Side-chain changes in a minibinder against a Bosea YHS domain-containing protein

The target is a YHS domain-containing protein from Bosea, or possibly one domain of it.

Target sequence: MQPSSISGVALHGYDPVAYQVERRAVAGNPAYEIVHNGAVWRFVSAANREAFRDAPDVYEPAFAGFDASAVAQGRAVDIDPSQFAIVGSRLFLFRTQENRRRFVENTALMTMADTLWSDVSRSIAR

Starting binder, 94 residues: SLKEKYKKKLDYLKKKREKALEKFEKENGTDPDKYRDNPKYKKLVFLKGGDLFAEKKMEKLFEHADELSEEEAKEYKEKIEKTFKKMEKTLKEL

In silico complex, binder last:
């Protein structure tokens, strides 16, 4: 039986806690994993895994980790884990440096993405 | 008000954490790859997590109160206060 976890690895295996704490994109270690909301999450340390286990909503990326600029256009687009921004306490991911730049420079895109996310997320779950 | 009390407490804890991080970085540099397993650094990570947790729960408690039952609001208050106590204890250990 082939495990389905390849397509179900969140953030391409990058540590969601490290974005907040280190302000860097850090690849997680397969030795430190947790299953959450049907996806495998990886961490650089046991401490980061436990931090996520205690409060996943604190560290989960906005928009389920889809490109935030694309969500503002009504689209669900996979990301490059190195292309991120933290605005306030929220983690946003992007496929490209250009999408990151657009989102950071134009605060209306965050509002638009927030408005459209329910529709985008519903189309994915179908 | 409770909101002002919690905000004042959180701001105090955040400032103490930031000062502790500045001191740590002055002594150890700014590259976490070099000290990720350092016990003091682990405490600073815990404190950052506490900051984020408290902010998120306070937002729900005060800005989205209409979405909470009385029991849920009580649970948020207890979690916030417990987090403050843990943060305070951890800061003293630094």
């Amino acid at each position: 039986m082939q495990p389905s976890s390849i397509s179900g690895v969140a953030l391409h295996g990058y540590d969601p806690v490290a974005y907040q704490v280190e302000r860097r994109a850090v690849a997680g270690n397969p030795a430190y994993e947790i299953v959450h909301n049907g996806a495998v999450w990886r961490f650089v340390s046991a401490a980061n895994r436990e931090a996520f286990r205690d409060a996943p909503d604190v560290y989960e990326p906005a928009f389920a980790g889809f490109d935030a600029s694309a969500v503002a256009q009504g689209r669900a687009v996979d990301i490059d884990p190195s292309q991120f921004a933290i605005v306030g306490s929220r983690l946003f991911l992007f496929r490209t440096q250009e999408n990151r730049r657009r989102f950071v420079e134009n605060t209306a895109l965050m509002t638009m993405a927030d408005t459209l996310w329910s529709d985008v997320s519903r189309s994915i779950a179908r | 008000s409770l909101k002002e009390k919690y905000k004042k407490k959180l701001d105090y804890l955040k400032k103490k954490r930031e000062k502790a991080l500045e001191k740590f970085e002055k002594e150890n540099g700014t590259d976490p790859d070099k000290y990720r397993d350092n016990p003091k650094y682990k405490k600073l990570v815990f404190l950052k997590g506490g900051d984020l947790f408290a902010e998120k729960k306070m937002e729900k408690l005060f800005e989205h109160a209409d979405e909470l039952s009385e029991e849920e609001a009580k649970e948020y208050k207890e979690k916030i206060e417990k987090t403050f106590k843990k943060m305070e204890k951890t800061l003293k250990e630094l």

The site includes helical target residues Q20 to E22, A47, D54 and D57 to Y59, with loop residues such as R24, V44, A55 and S89. The binder meets it with its second helix and the preceding loop. All structures and effects on binding described here are computed estimates, not measurements. Each variant is compared with the baseline, the best design up to that point.

1. L52Y is predicted to impair binding severely. In the baseline, L52 of the binder's second helix rests against target Q20 and V58; with tyrosine, the complex has no reliable placement. A rigid ring ending in a hydroxyl may fit poorly in the space that leucine occupies.

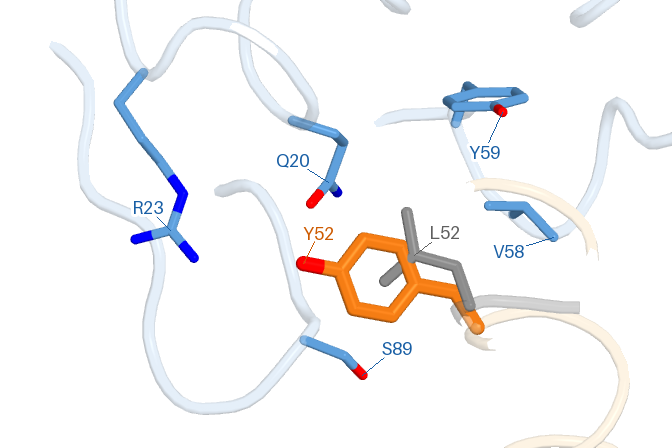
L52Y beside target Q20, R23, V58, Y59 and S89, with the old side chain in gray, the new in orange and target residues in blue. In every panel, a dashed line is a polar contact in that particular model; the text follows the consensus of the predictions, so the two can differ.

2. Introduced into the baseline, D31E, R36N and L52M greatly weaken predicted binding and leave the pose uncertain. Binder D31 only grazes target R24, but its loop neighbour R36 forms a salt bridge with target E22 and lies against V44. Asparagine cannot supply that charge, and methionine replaces a branched leucine with a flexible chain. Either could contribute.

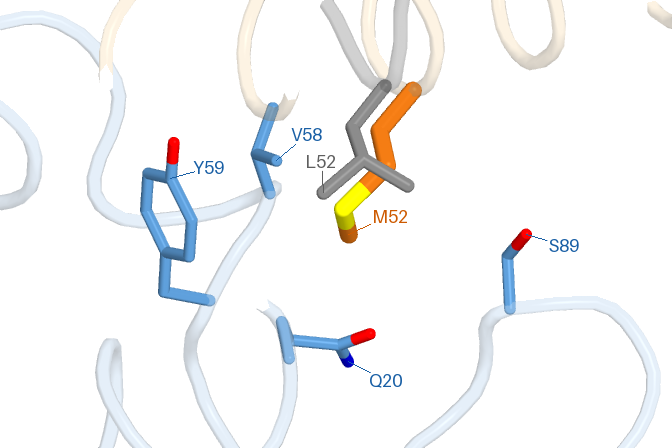
L52M with target Q20, V58, Y59 and S89.

3. With P32L, L52H and K56E, predicted binding falls sharply, and no dependable pose emerges. The changes remove a loop proline that touches target E22, put a polar ring where leucine meets target V58, and place an acid where lysine lies against target D57. Charge repulsion is plausible, although its share cannot be separated.

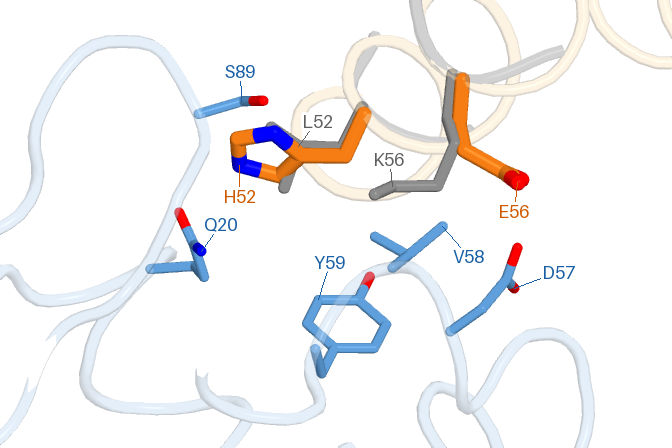
L52H and K56E, overlaid on the baseline pose, with target Q20, D57, V58, Y59 and S89.

4. Y41F is expected to weaken binding. Binder Y41, early in the second helix, only brushes target V21 and E22, yet removing its hydroxyl leaves the binder without a convincing placement. Such marginal contacts do not explain the loss.

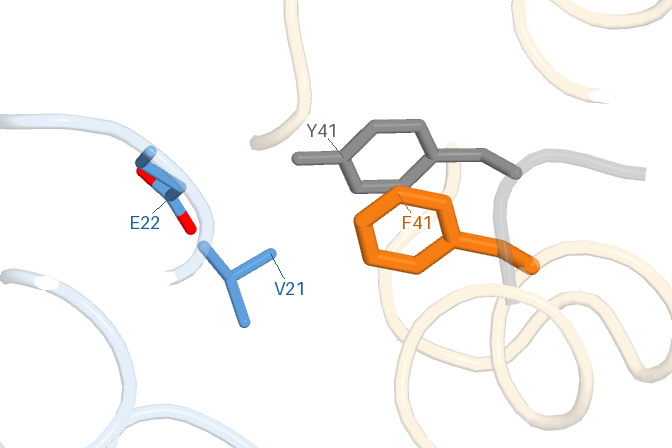
Y41F with target V21 and E22.

5. Placed in the baseline, L52S causes a large predicted loss, with no trustworthy pose. Serine is small and polar, and probably cannot cover target Q20 and V58 as leucine does. Since a larger and a smaller residue each fare badly alone, the position appears to need a closely matched hydrophobic shape.

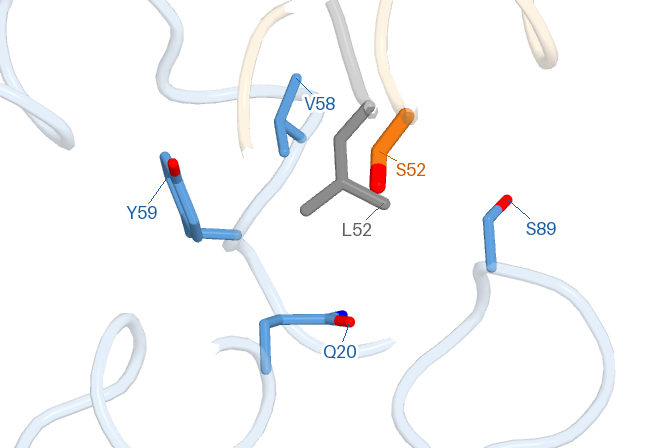
L52S with target Q20, V58, Y59 and S89.

6. For R36A, G49L and K56R, modelled binding drops steeply and the arrangement is unresolved. Alanine gives up the salt bridge to target E22, while arginine keeps the positive charge beside target D57. Binder G49 just reaches target Y59, so a leucine there may crowd the helix away from the surface, though this is not tested alone.

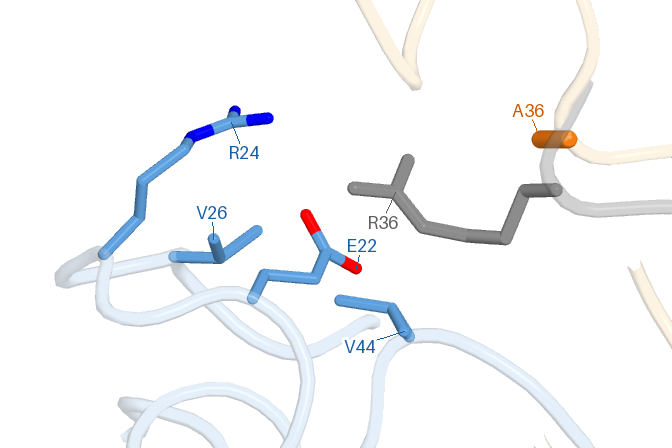
R36A with target E22, R24, V26 and V44.

7. D31S, K48G and K56L together are predicted to bind much more weakly, without a settled pose. Binder D31 has little contact to lose. Glycine, however, removes the side chain lying on target V21 and may loosen the helix, while leucine offers no charge to complement target D57.

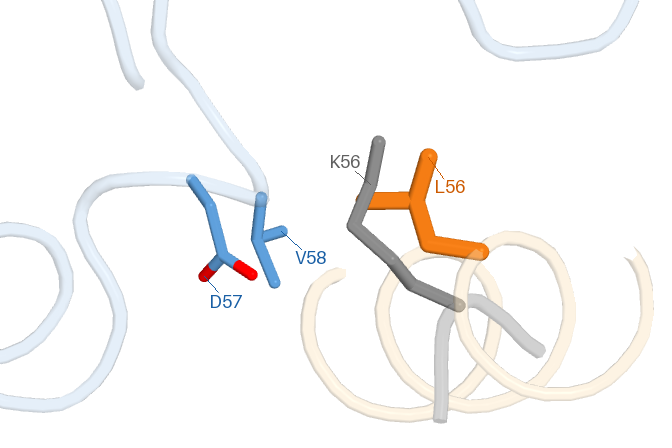
K56L with target D57 and V58.

8. Substituted into the baseline, R36H, Y41W and K56E markedly lower predicted binding. Histidine is shorter than arginine and mostly neutral, making it a poor partner for target E22, and glutamate again faces target D57. With no reliable pose, the effect of the larger ring at binder position 41, near target V21, cannot be read.

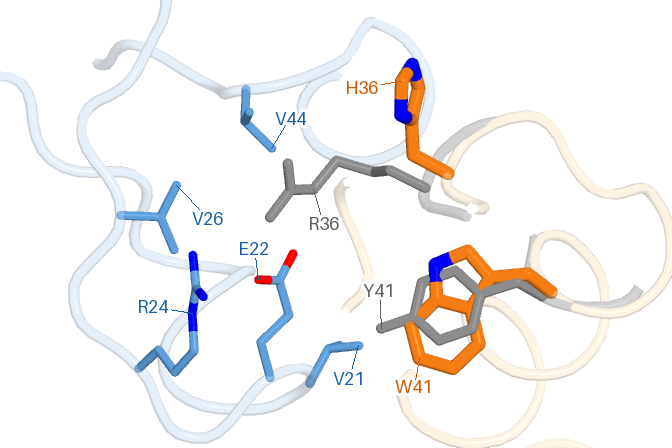
R36H and Y41W, overlaid on the baseline pose, with target V21, E22, R24, V26 and V44.

9. With R36D, Y41Q and K48W, computed binding declines heavily, and the binder's position is in doubt. Aspartate reverses the charge that pairs with target E22. Glutamine removes the ring near target V21, and tryptophan, although it ends the proximity of binder K48 to the similarly charged target R23, may be too bulky.

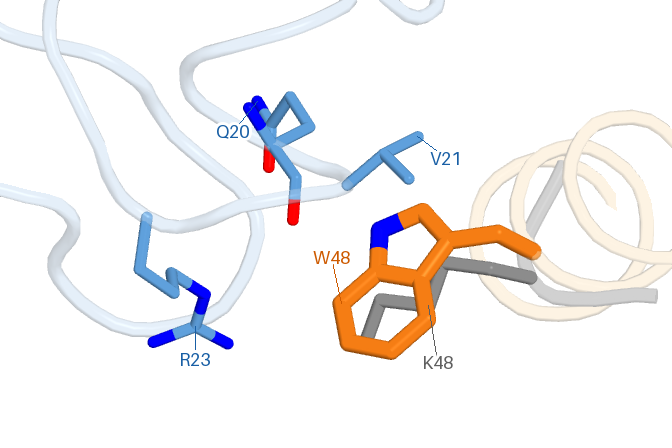
K48W with target Q20, V21 and R23.

10. The combination of R36I, L52I and F53L is expected to damage binding greatly, and yields no credible pose. Isoleucine cannot form the salt bridge to target E22. The other changes keep hydrophobic character but alter the shapes that meet target Q20, A55 and V58, so lost charge and poorer fit are both possible causes.

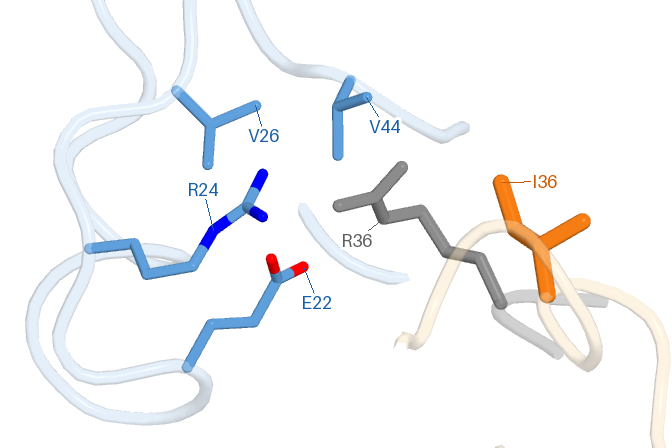
R36I, overlaid on the baseline pose, with target E22, R24, V26 and V44.

11. Made in the baseline, F53Q greatly strengthens predicted binding. Glutamine keeps the phenylalanine's contacts with target A55 and V58 and adds a hydrogen bond to target D54. Elsewhere, binder L52 gains contact with target Y59 and binder E55 hydrogen-bonds to target S89, while binder K57 loses its salt bridge to target D57. An amide probably suits this partly acidic patch better than a nonpolar ring, and may let the helix settle differently. This variant becomes the baseline.

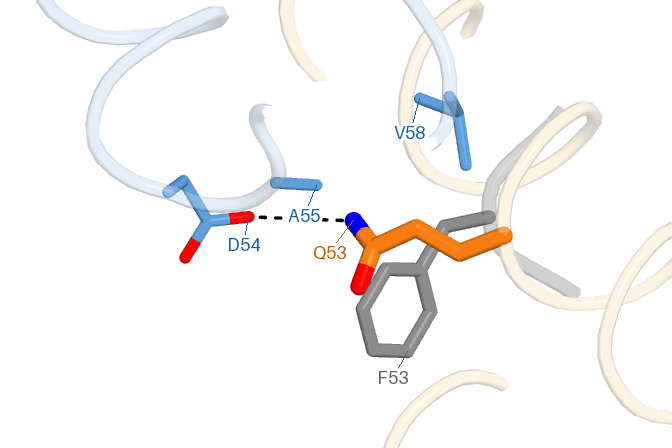
F53Q with target D54, A55 and V58.

12. With Y41W, K48I and E59D, predicted binding rises. Tryptophan rests on target V21, which tyrosine only skimmed. Isoleucine keeps the lysine's contact with that valine without holding a positive charge near target R23. Binder position 59 has no stable contact before or after. Better hydrophobic cover and less repulsion are likely explanations, but no change is isolated; Y41W also appeared in variant 8, with different companions and before F53Q. All three changes are carried forward.

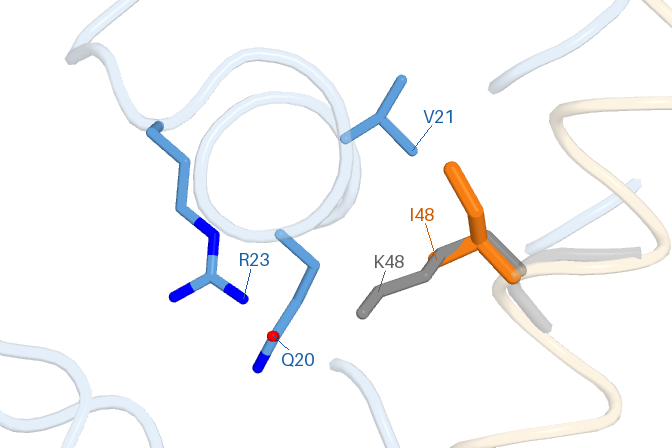
K48I with target Q20, V21 and R23.

13. R36N, F46L and L52F are predicted to reduce binding drastically, leaving no well-defined pose. Binder F46 scarcely reaches target D54, whereas R36 pairs with target E22 and touches V44 and S45. Binder L52 now lies against target Q20, V58 and Y59, where a ring may fit badly, as tyrosine seemed to. The baseline is unchanged.

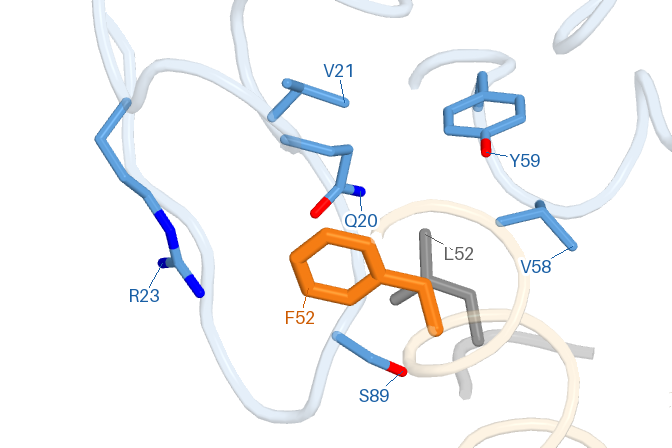
L52F with target Q20, V21, R23, V58, Y59 and S89.

14. Brought into the baseline, K42R, V45L and I48L lower predicted binding substantially. Arginine keeps the contact with target A47, reaches E50 and forms a salt bridge with D54. Both leucines touch target V21, and binder L45 also meets target A47. However, binder Q53 loses its hydrogen bond to target D54. Arginine may compete for that aspartate, or the leucines may shift the helix; either way, the added contacts bring no net benefit.

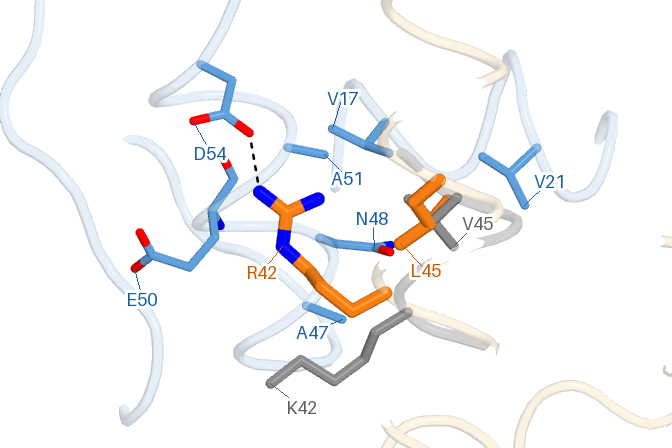
V45L and K42R with target V17, V21, A47, N48, E50, A51 and D54.

15. For D33E, K42A and E63N, modelled binding improves. Binder positions 33 and 63 have no persistent target contact before or after, although D33 paired with target R24 in the starting design. Alanine only grazes target A47, where lysine lay against it, and binder R36 loses contact with target S45. The contacts do not account for the gain, but all three changes enter the baseline.

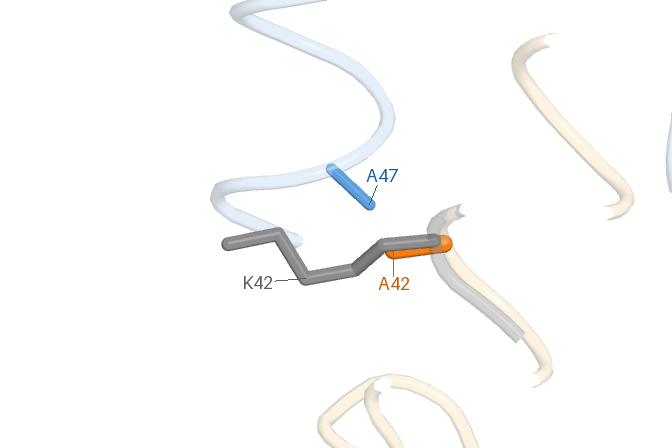
K42A with target A47.

16. D37A is predicted to leave binding essentially unchanged. This aspartate in the binder's loop makes only glancing contact with target Y32, and alanine makes no lasting contact, which suggests a peripheral position. The change is not retained.

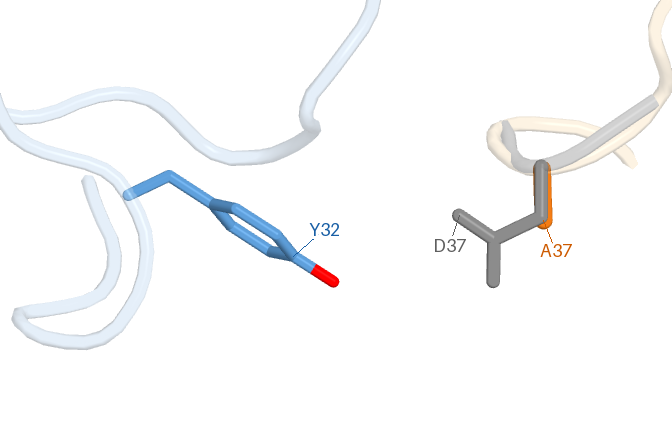
D37A with target Y32.

The best design overall is variant 15, which carries D33E, Y41W, K42A, K48I, F53Q, E59D and E63N. It is predicted to bind far better than the starting design, and its interface is modelled with confidence.

Final sequence: SLKEKYKKKLDYLKKKREKALEKFEKENGTDPEKYRDNPKWAKLVFLIGGDLQAEKKMDKLFNHADELSEEEAKEYKEKIEKTFKKMEKTLKEL

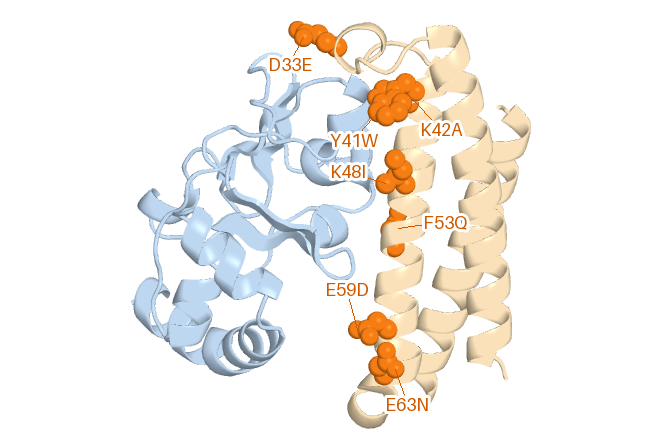
The final complex, with the target in pale blue, the binder in pale orange and side chains that differ from the start as orange spheres.

For this target, the predictions favor a helix that combines closely fitted hydrophobic side chains with polar partners for the acidic residues. Binder W41, V45 and I48 cover target V21, and L52 sits against target Q20, V58, Y59 and S89. Binder G49, lacking a side chain, makes a backbone hydrogen bond to target Y59. The clearest single gain comes from glutamine at binder position 53, which hydrogen-bonds to target D54 while touching A55 and V58. Binder E55 hydrogen-bonds to target S89, and K56 engages target D57 through a salt bridge and a hydrogen bond to its backbone. In the binder's loop, P32 and R36 meet target E22, the arginine through a salt bridge.

The predictions argue most directly against tyrosine or serine at binder position 52, and against phenylalanine at 41 or 53. They also favor keeping R36, G49 and K56, and avoiding longer side chains at 42 and 45 or a positive charge facing target R23, although these preferences rest on changes made in combination.